# Side-chain replacements in an antibody Fv against a winged helix-turn-helix protein

A tryptophan on a helix near the N-terminus is the most distinctive residue of this site. The target is a bacterial winged helix-turn-helix domain-containing protein, and the binder is an antibody Fv. Every structure and binding effect below is computed, not measured.

Target sequence: MTDTIGQSAGKIWQFLNDNGATSVSKISTETGLNKNDVQRALGWLAREDKISIELKNGRTESISLIE

Starting Fv: VH: QVQLVQSGAEVKKPGASVKVSCKGSGYTDPFVLYHWVRQAPGQRLEWIGTILRIDGETKYNQKFKGRVTLTVDISASTAYMELSSLRSEDTAVYYCARQQDRHALGIWGQGTLVTVSS VL: DVVMTQSPLSLPVTPGEPASISCRSSQSLLFSNGISLLNWYLQKPGQSPQLLIYGASNRFSGVPDRFSGSGSGTDFTLKISRVEAEDVGVYYCMQSLKTPYTFGQGTKVEIK

The predicted pose of the binder on its target:
Amino acid sequence: MTDTIGQSAGKIWQFLNDNGATSVSKISTETGLNKNDVQRALGWLAREDKISIELKNGRTESISLIE
Amino acid sequence: QVQLVQSGAEVKKPGASVKVSCKGSGYTDPFVLYHWVRQAPGQRLEWIGTILRIDGETKYNQKFKGRVTLTVDISASTAYMELSSLRSEDTAVYYCARQQDRHALGIWGQGTLVTVSS
Amino acid sequence: DVVMTQSPLSLPVTPGEPASISCRSSQSLLFSNGISLLNWYLQKPGQSPQLLIYGASNRFSGVPDRFSGSGSGTDFTLKISRVEAEDVGVYYCMQSLKTPYTFGQGTKVEIK
């Protein structure tokens, strides 16, 4: 479980590093991870202080690496 | 606090391989991109490639693809660069460096001189 | 590959005076977040490179405020408002937008 979430977090981190801010939907599409796995991995990245989450009307609009 | 300590100087003959180590200390961030950069005497800095610590994924400068292998030993907090089929023009100081945001190389190892001579 | 061109390649300076180094890229370095991925390093004699400026204009931690970066897209400048003796060395710009990441030729700053 943790290794699987860690691998997903690595894929998302690398995608954001290469492409910049993007939506959860695009992350899911481009990494091939389903949205639940994306959300769990984003939780880990947030816990590690690696991402910034931009909200619109209380919902996540975009994810970026903290710069 | 965070430091990168590289292995010592190497003298090699043409055709040999060299493996340079880069040990990190003082920090255990799973999202560490290690970069390798070299500098031949009197030349500009030249990027060799990167490896991501958490999953071992690599990107290579195509100039070196086929001759360079980057690896990481997570338990030892050590990254490695191996360069094969050495030539005299590979004589250079080889640096490892750590990236964070914006692809900037904020922490550098002390460098490892590799001399290739007959 | 993105070609990075610095000028001047040699810059003799008098301590206390300003210095300016130009870096031009063959392609825009503008990233999707509006920041240009252009970094500046100083390599002092006998030392590893050290990061000065990242994202064109952001000073790295511990870098004195006499160093500043500017520019966007393809044209960038590093300025030293008052050069000190410890600022001698070779300054490199580096693009980190597209692999392979590439450096300029270097600008050697030395005391007159």
């Amino acid at each position: 479980m943790t290794d699987t979430i860690g691998q997903s977090a690595g894929k998302i981190w690398q995608f954001l590093n290469d492409n910049g801010a993007t939506s959860v939907s695009k992350i899911s599409t481009e990494t091939g991870l389903n949205k639940n796995d994306v959300q769990r991995a984003l939780g880990w990245l947030a816990r590690e202080d690696k991402i910034s989450i931009e909200l619109k009307n209380g919902r996540t609009e975009s994810i970026s690496l903290i710069e | 606090q965070v430091q990168l300590v590289q292995s010592g100087a190497e003298v090699k003959k043409p055709g040999a391989s060299v493996k340079v180590s880069c040990k990190g200390s003082g920090y255990t961030d799973p999202f560490v991109l290690y970069h390798w950069v070299r500098q031949a005497p009197g030349q500009r800095l030249e990027w060799i490639g990167t490896i991501l610590r958490i999953d071992g994924e690599t990107k290579y400068n195509q100039k070196f693809k086929g001759r360079v292998t980057l690896t990481v030993d997570i338990s030892a907090s050590t990254a490695y660069m191996e360069l094969s089929s050495l030539r005299s023009e590979d004589t250079a100081v080889y640096y490892c460096a750590r990236q964070q945001d914006r692809h900037a190389l904020g922490i550098w190892g002390q460098g490892t001189l590799v001399t290739v001579s007959s | 590959d993105v070609v990075m061109t610095q000028s001047p390649l040699s810059l003799p300076v008098t301590p206390g005076e300003p210095a300016s180094i130009s870096c031009r890229s063959s392609q825009s370095l503008l990233f999707s977040n509006g920041i240009s991925l252009l970094n500046w390093y100083l390599q002092k004699p006998g030392q590893s490179p050290q990061l000065l400026i990242y994202g064109a204009s952001n000073r790295f931690s511990g870098v004195p405020d006499r160093f500043s970066g500017s520019g966007s897209g393809t044209d960038f400048t590093l300025k030293i408002s008052r050069v000190e003796a410890e600022d001698v060395g070779v300054y490199y710009c580096m693009q980190s937008l597209k692999t392979p990441y590439t450096f300029g030729q270097g600008t050697k700053v030395e005391i007159k």

HC and LC mark the binder's heavy and light chains, each numbered sequentially rather than by an antibody scheme. Each variant is made from, and compared with, the best design so far, called the template.

## HC K59R and HC D101A

These replacements sit in CDR-H2 and CDR-H3, respectively. The starting Fv cannot be placed reliably on the target, so the old residues have no contacts to describe. Together the changes are expected to enhance affinity, and both enter the template.

HC R59 lies against target Q14 and forms a salt bridge with target D18, while HC A101 grazes target E67. Arginine may suit the aspartate, and removing an acid near a glutamate may relieve repulsion, but neither effect is isolated.

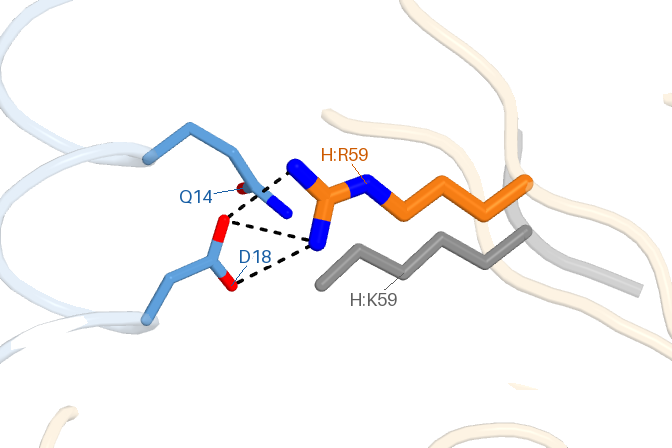
HC K59R beside target Q14 and D18, with the old side chain gray, the new one orange and target residues blue. Each close-up shows one of several predicted models, with close polar atoms joined by dashes; some don't hold up in repeat predictions, and the text doesn't count them.

## HC L52V and HC R102F

HC L52 in CDR-H2 rests on target G10 and W13, and HC R102 in CDR-H3 lies against target E67. The pair is predicted to be strongly deleterious.

No reliable binding arrangement remains. Valine may fall short of the tryptophan, and phenylalanine offers no positive charge to the glutamate. Either could be responsible.

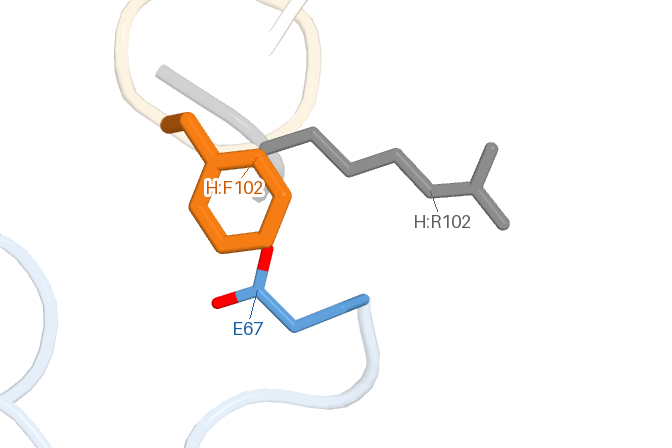
HC R102F near target E67, overlaid on the template's pose.

## HC I54Q

Glutamine replaces a CDR-H2 isoleucine that touches target G6 and W44. This is expected to reduce affinity.

HC Q54 hydrogen-bonds to the backbone of target G6 but gives up W44, and HC P30 loses target E48. The new polar bond apparently does not repay the lost nonpolar packing.

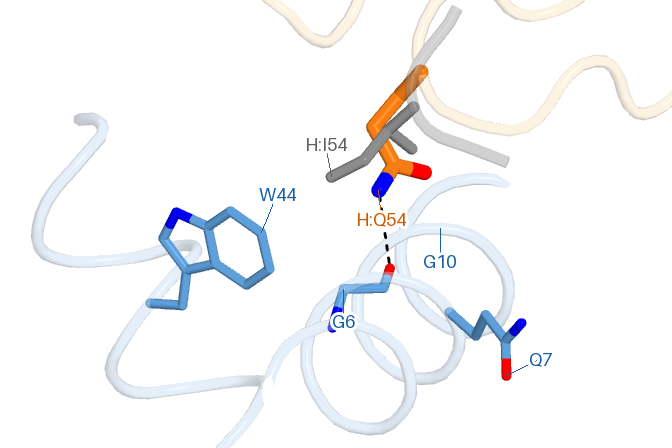
HC I54Q with target G6, Q7, G10 and W44.

## HC R59G

This replacement removes the side chain that meets target Q14 and pairs with target D18. It is expected to reduce affinity sharply.

The Fv no longer has a dependable pose. Glycine supplies neither reach nor charge, and it may also loosen the backbone.

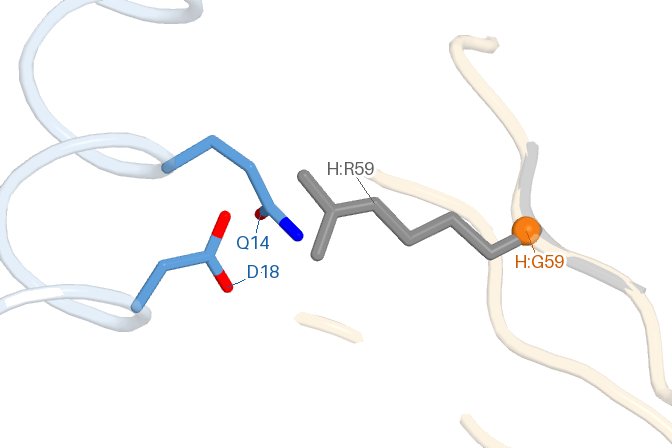
HC R59G near target Q14 and D18, overlaid on the template's pose.

## HC R102Q

Here the arginine against target E67 becomes glutamine, with nothing else changed. The variant is predicted to be highly deleterious.

The complex cannot be modelled with confidence. A polar but neutral side chain seems insufficient, which suggests that arginine's charge or length matters beside this acid.

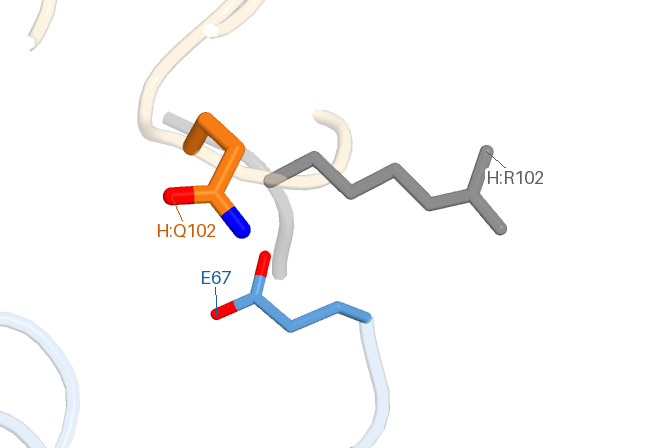
HC R102Q and target E67, superimposed on the template's pose.

## HC R59Q and LC F31V

HC R59 engages target Q14 and D18, while LC F31 in CDR-L1 covers target D18, N19 and G20. Replacing both is expected to reduce affinity greatly.

No trustworthy pose emerges. Glutamine cannot form the salt bridge, and valine offers less surface than a ring. Both losses are plausible causes, and their shares are unknown.

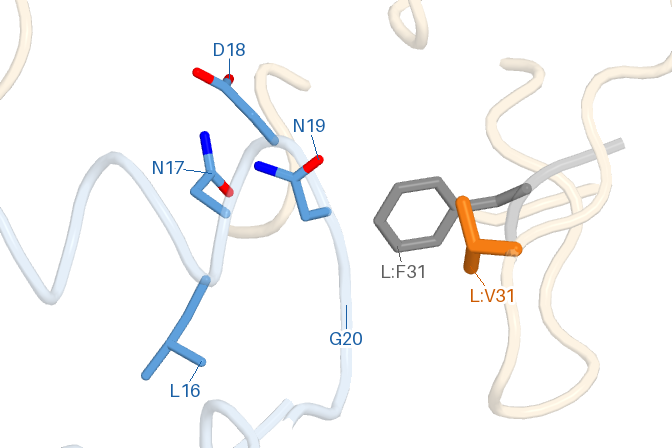
LC F31V with the target stretch from L16 to G20.

## HC R102G

Glycine takes the place of the CDR-H3 arginine that leans on target E67. The change is predicted to be severely deleterious.

Again the Fv's placement is uncertain. Extra flexibility may contribute, but since glutamine also fares badly, loss of the arginine itself is the simpler inference.

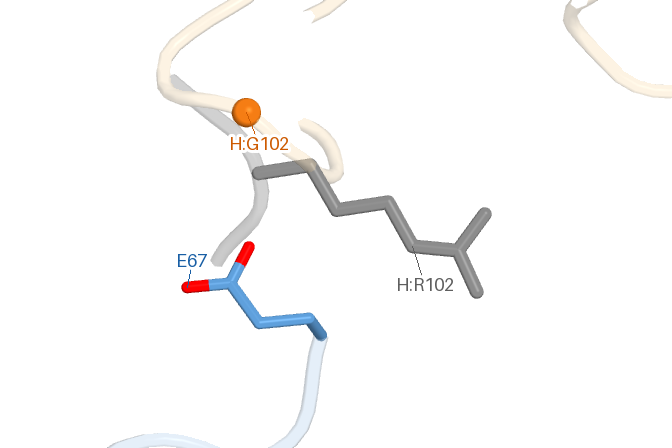
HC R102G beside target E67, laid onto the template's pose.

## HC T58A

HC T58 in CDR-H2 has no consistent contact with the target. Trimming it to alanine is predicted to be beneficial, and the template takes on HC A58.

The alanine makes no lasting contact either, so contacts do not explain the gain. An indirect effect on neighbouring HC R59 is one possibility.

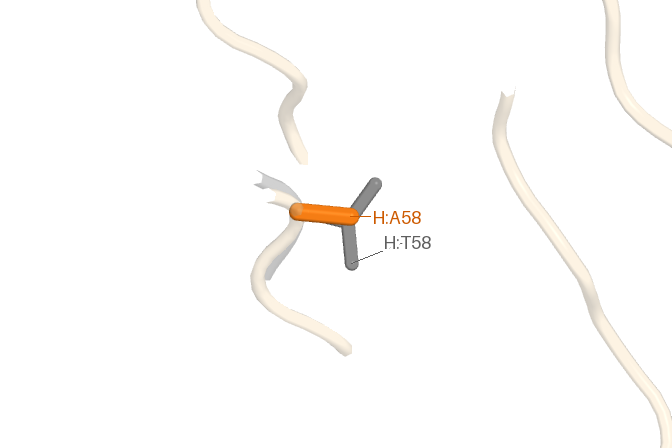
HC T58A, with no target residue close enough to draw.

## HC D55Q

This CDR-H2 aspartate only brushes target Q7, G10 and K11. Glutamine here is expected to reduce affinity.

HC Q55 actually sits more closely against target G10 and K11. Perhaps a negative charge near the lysine is worth more than that added contact, even without a salt bridge.

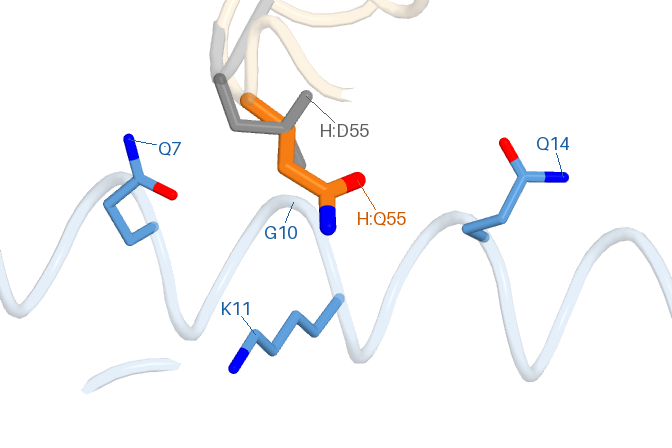
HC D55Q with target Q7, G10, K11 and Q14.

## HC I54L

The isoleucine touching target G6 and W44 becomes its isomer, leucine. This replacement is predicted to be strongly deleterious.

Leucine keeps target W44 but loses G6, and HC P30 parts from target E48. Since size and hydrophobicity hardly change, shape is the likely issue: isoleucine branches at the beta carbon, and leucine one carbon farther out.

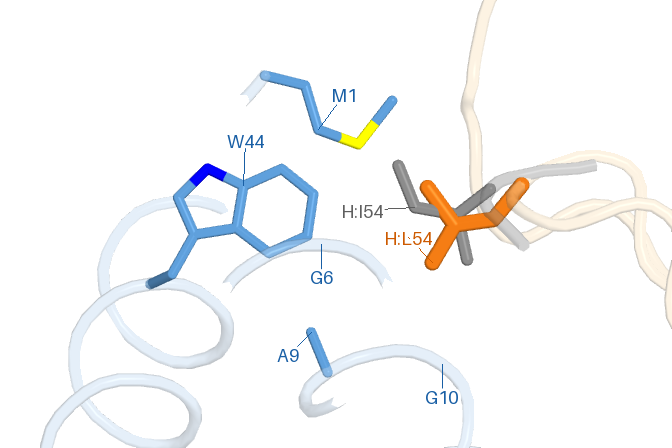
HC I54L among target M1, G6, A9, G10 and W44.

## HC F31L and LC S32T

HC F31 in CDR-H1 nestles among target A9, W13, L45, E48 and K50. LC S32 in CDR-L1 hydrogen-bonds to the backbone of target N19. The double replacement is expected to reduce affinity.

LC T32 preserves that bond. HC L31 touches target W13, W44 and K50 but misses A9, L45 and E48. Poorer filling of this pocket is the likelier cause, although the threonine cannot be excluded.

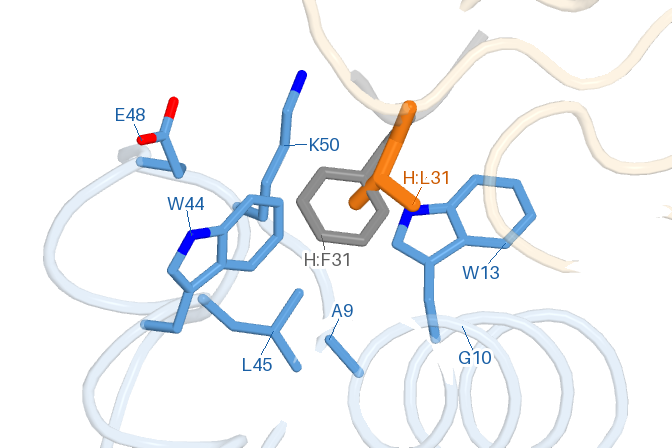
HC F31L with target residues including A9, W13, W44, L45, E48 and K50.

## HC R59K and HC Q99K

HC R59 contacts target Q14 and D18, and HC Q99 in CDR-H3 hydrogen-bonds to target N17. Lysine at both positions is predicted to be highly deleterious.

HC K59 retains both the packing and the salt bridge. HC K99, however, has no stable target contact, and HC H103 loses its hydrogen bonds and packing with target N17. That pattern casts more suspicion on HC Q99K.

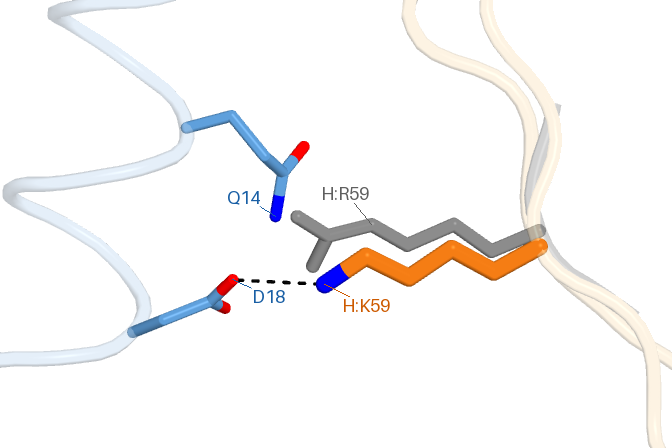
HC R59K beside target Q14 and D18.

## HC H103S

HC H103 in CDR-H3 lies against target N17 and hydrogen-bonds to both its backbone and its side chain. Serine is expected to reduce affinity substantially.

HC S103 only skims that asparagine, and the Fv shifts on the target. A hydroxyl can form hydrogen bonds, but serine is probably too short to reproduce those of the imidazole.

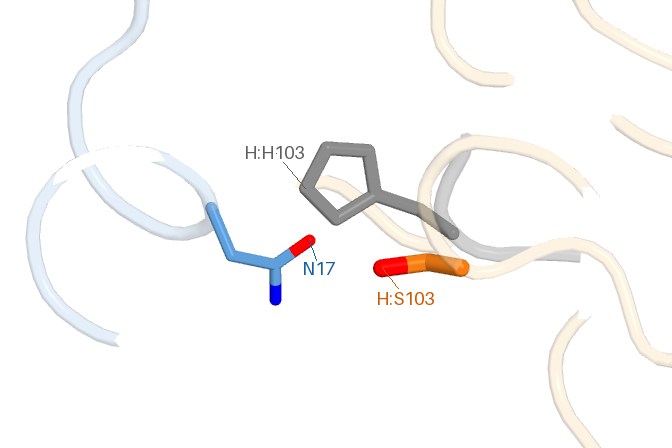
HC H103S next to target N17.

## HC F31V

Valine replaces the ring seated among target A9, W13, L45, E48 and K50. The effect is predicted to be severely deleterious.

No convincing pose survives. Taken with the leucine variant, this suggests that the pocket needs a large, flat side chain, and that hydrophobicity alone is not enough.

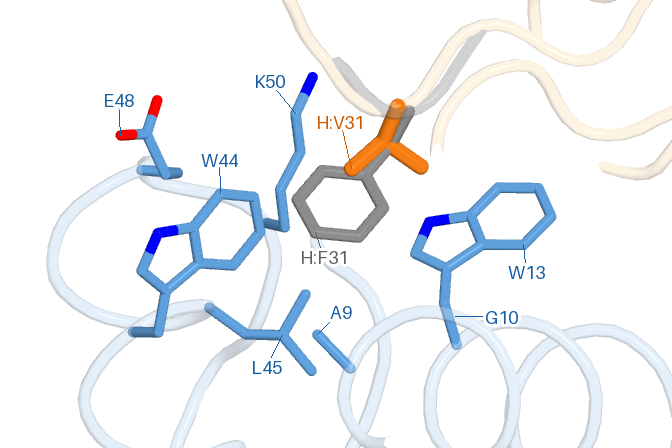
HC F31V with target residues including A9, W13, L45, E48 and K50.

## HC G106D

HC G106, near the end of CDR-H3, has no persistent target contact. Aspartate here is expected to enhance affinity and is carried forward.

HC D106 also stays off the target, so the contacts leave the gain unexplained, though it might steady the loop. HC P30 loses target E48 here too, so that contact appears dispensable.

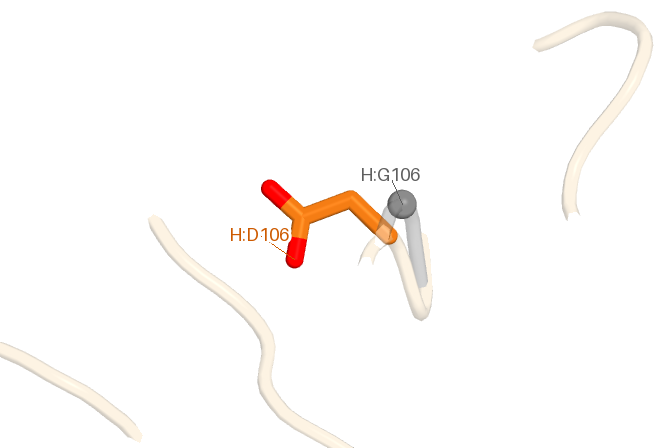
HC G106D, with no target residue near enough to show.

## HC Q99K

The glutamine that hydrogen-bonds to target N17 now becomes lysine on its own. This is predicted to be strongly deleterious.

Lysine finds no steady partner on the target, and HC H103 again loses its hydrogen bonds to target N17. HC Q99 and H103 seem to work as a unit. This replacement could account for the earlier double-lysine result, leaving the effect of HC R59K unresolved.

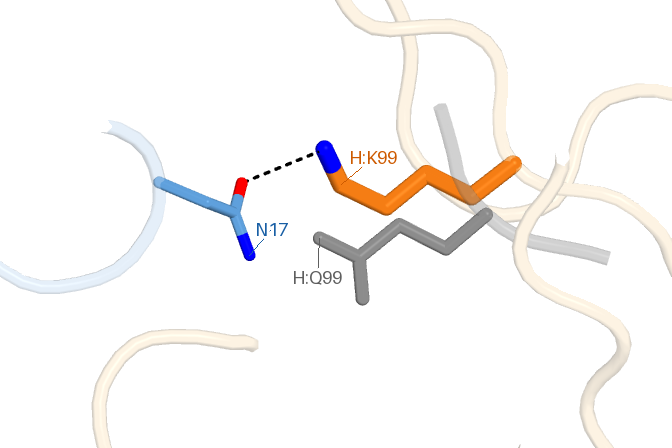
HC Q99K near target N17.

## HC G56S and HC H103Y

HC G56 in CDR-H2 makes no regular target contact, whereas HC H103 hydrogen-bonds to target N17. Changing both is expected to reduce affinity markedly.

Neither new residue holds on to the target. Tyrosine probably cannot match histidine's hydrogen-bonding geometry, although replacing a loop glycine may carry its own cost.

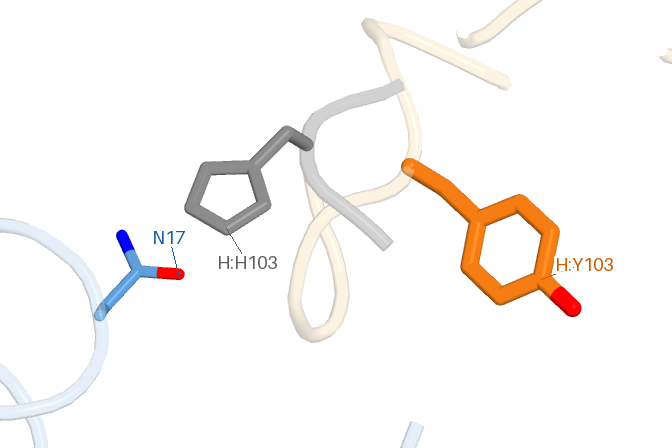
HC H103Y beside target N17.

## HC I54V

Valine shortens the isoleucine on target G6 and W44 by one carbon. The replacement is predicted to be beneficial and joins the template.

HC V54 keeps both contacts. In CDR-H1, HC D29 now meets target K50, and HC P30 meets target W44 and E48. Unlike glutamine and leucine, valine preserves beta branching, and its smaller size may let the adjacent loop settle closer.

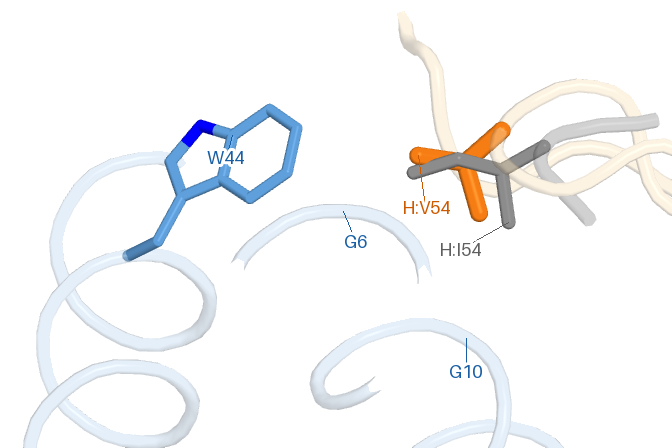
HC I54V with target G6, G10 and W44.

## The design with HC I54V, T58A, K59R, D101A and G106D

The best design overall carries these five replacements. Its modelled interface is confident, and its predicted binding is far better than that of the starting Fv.

Final Fv: VH: QVQLVQSGAEVKKPGASVKVSCKGSGYTDPFVLYHWVRQAPGQRLEWIGTILRVDGEARYNQKFKGRVTLTVDISASTAYMELSSLRSEDTAVYYCARQQARHALDIWGQGTLVTVSS VL: DVVMTQSPLSLPVTPGEPASISCRSSQSLLFSNGISLLNWYLQKPGQSPQLLIYGASNRFSGVPDRFSGSGSGTDFTLKISRVEAEDVGVYYCMQSLKTPYTFGQGTKVEIK

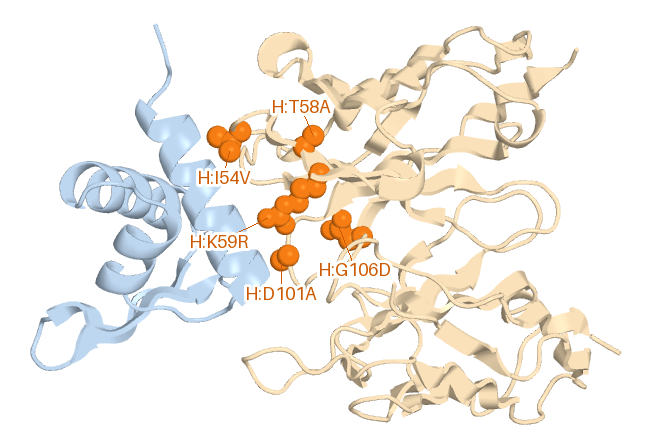
The whole final complex, with the target pale blue, the binder pale orange and side chains that differ from the start as orange spheres.

## What this target wants from a binder

Around target W13 and W44, the predictions favor closely fitted nonpolar side chains: phenylalanine at HC 31 and a small, beta-branched residue at HC 54. HC L33 and L52 also touch target W13, though neither is tested alone.

At target N17, they favor the hydrogen-bonding pair of HC Q99 and H103. Nearby, LC F31 covers target D18 to G20, and LC S32 bonds to the backbone of target N19. The target's acids are best served by arginine, at HC 59 for D18 and at HC 102 for E67. Its lysines are matched by aspartates, with HC D55 near K11 and HC D29 in a salt bridge with K50.

HC A58 and D106 are favored without steady target contact, while HC A101 is supported only together with HC R59. The predictions argue against shrinking HC F31, removing either arginine's charge, neutralizing HC D55, disturbing the pair at target N17, or placing leucine or glutamine at HC 54.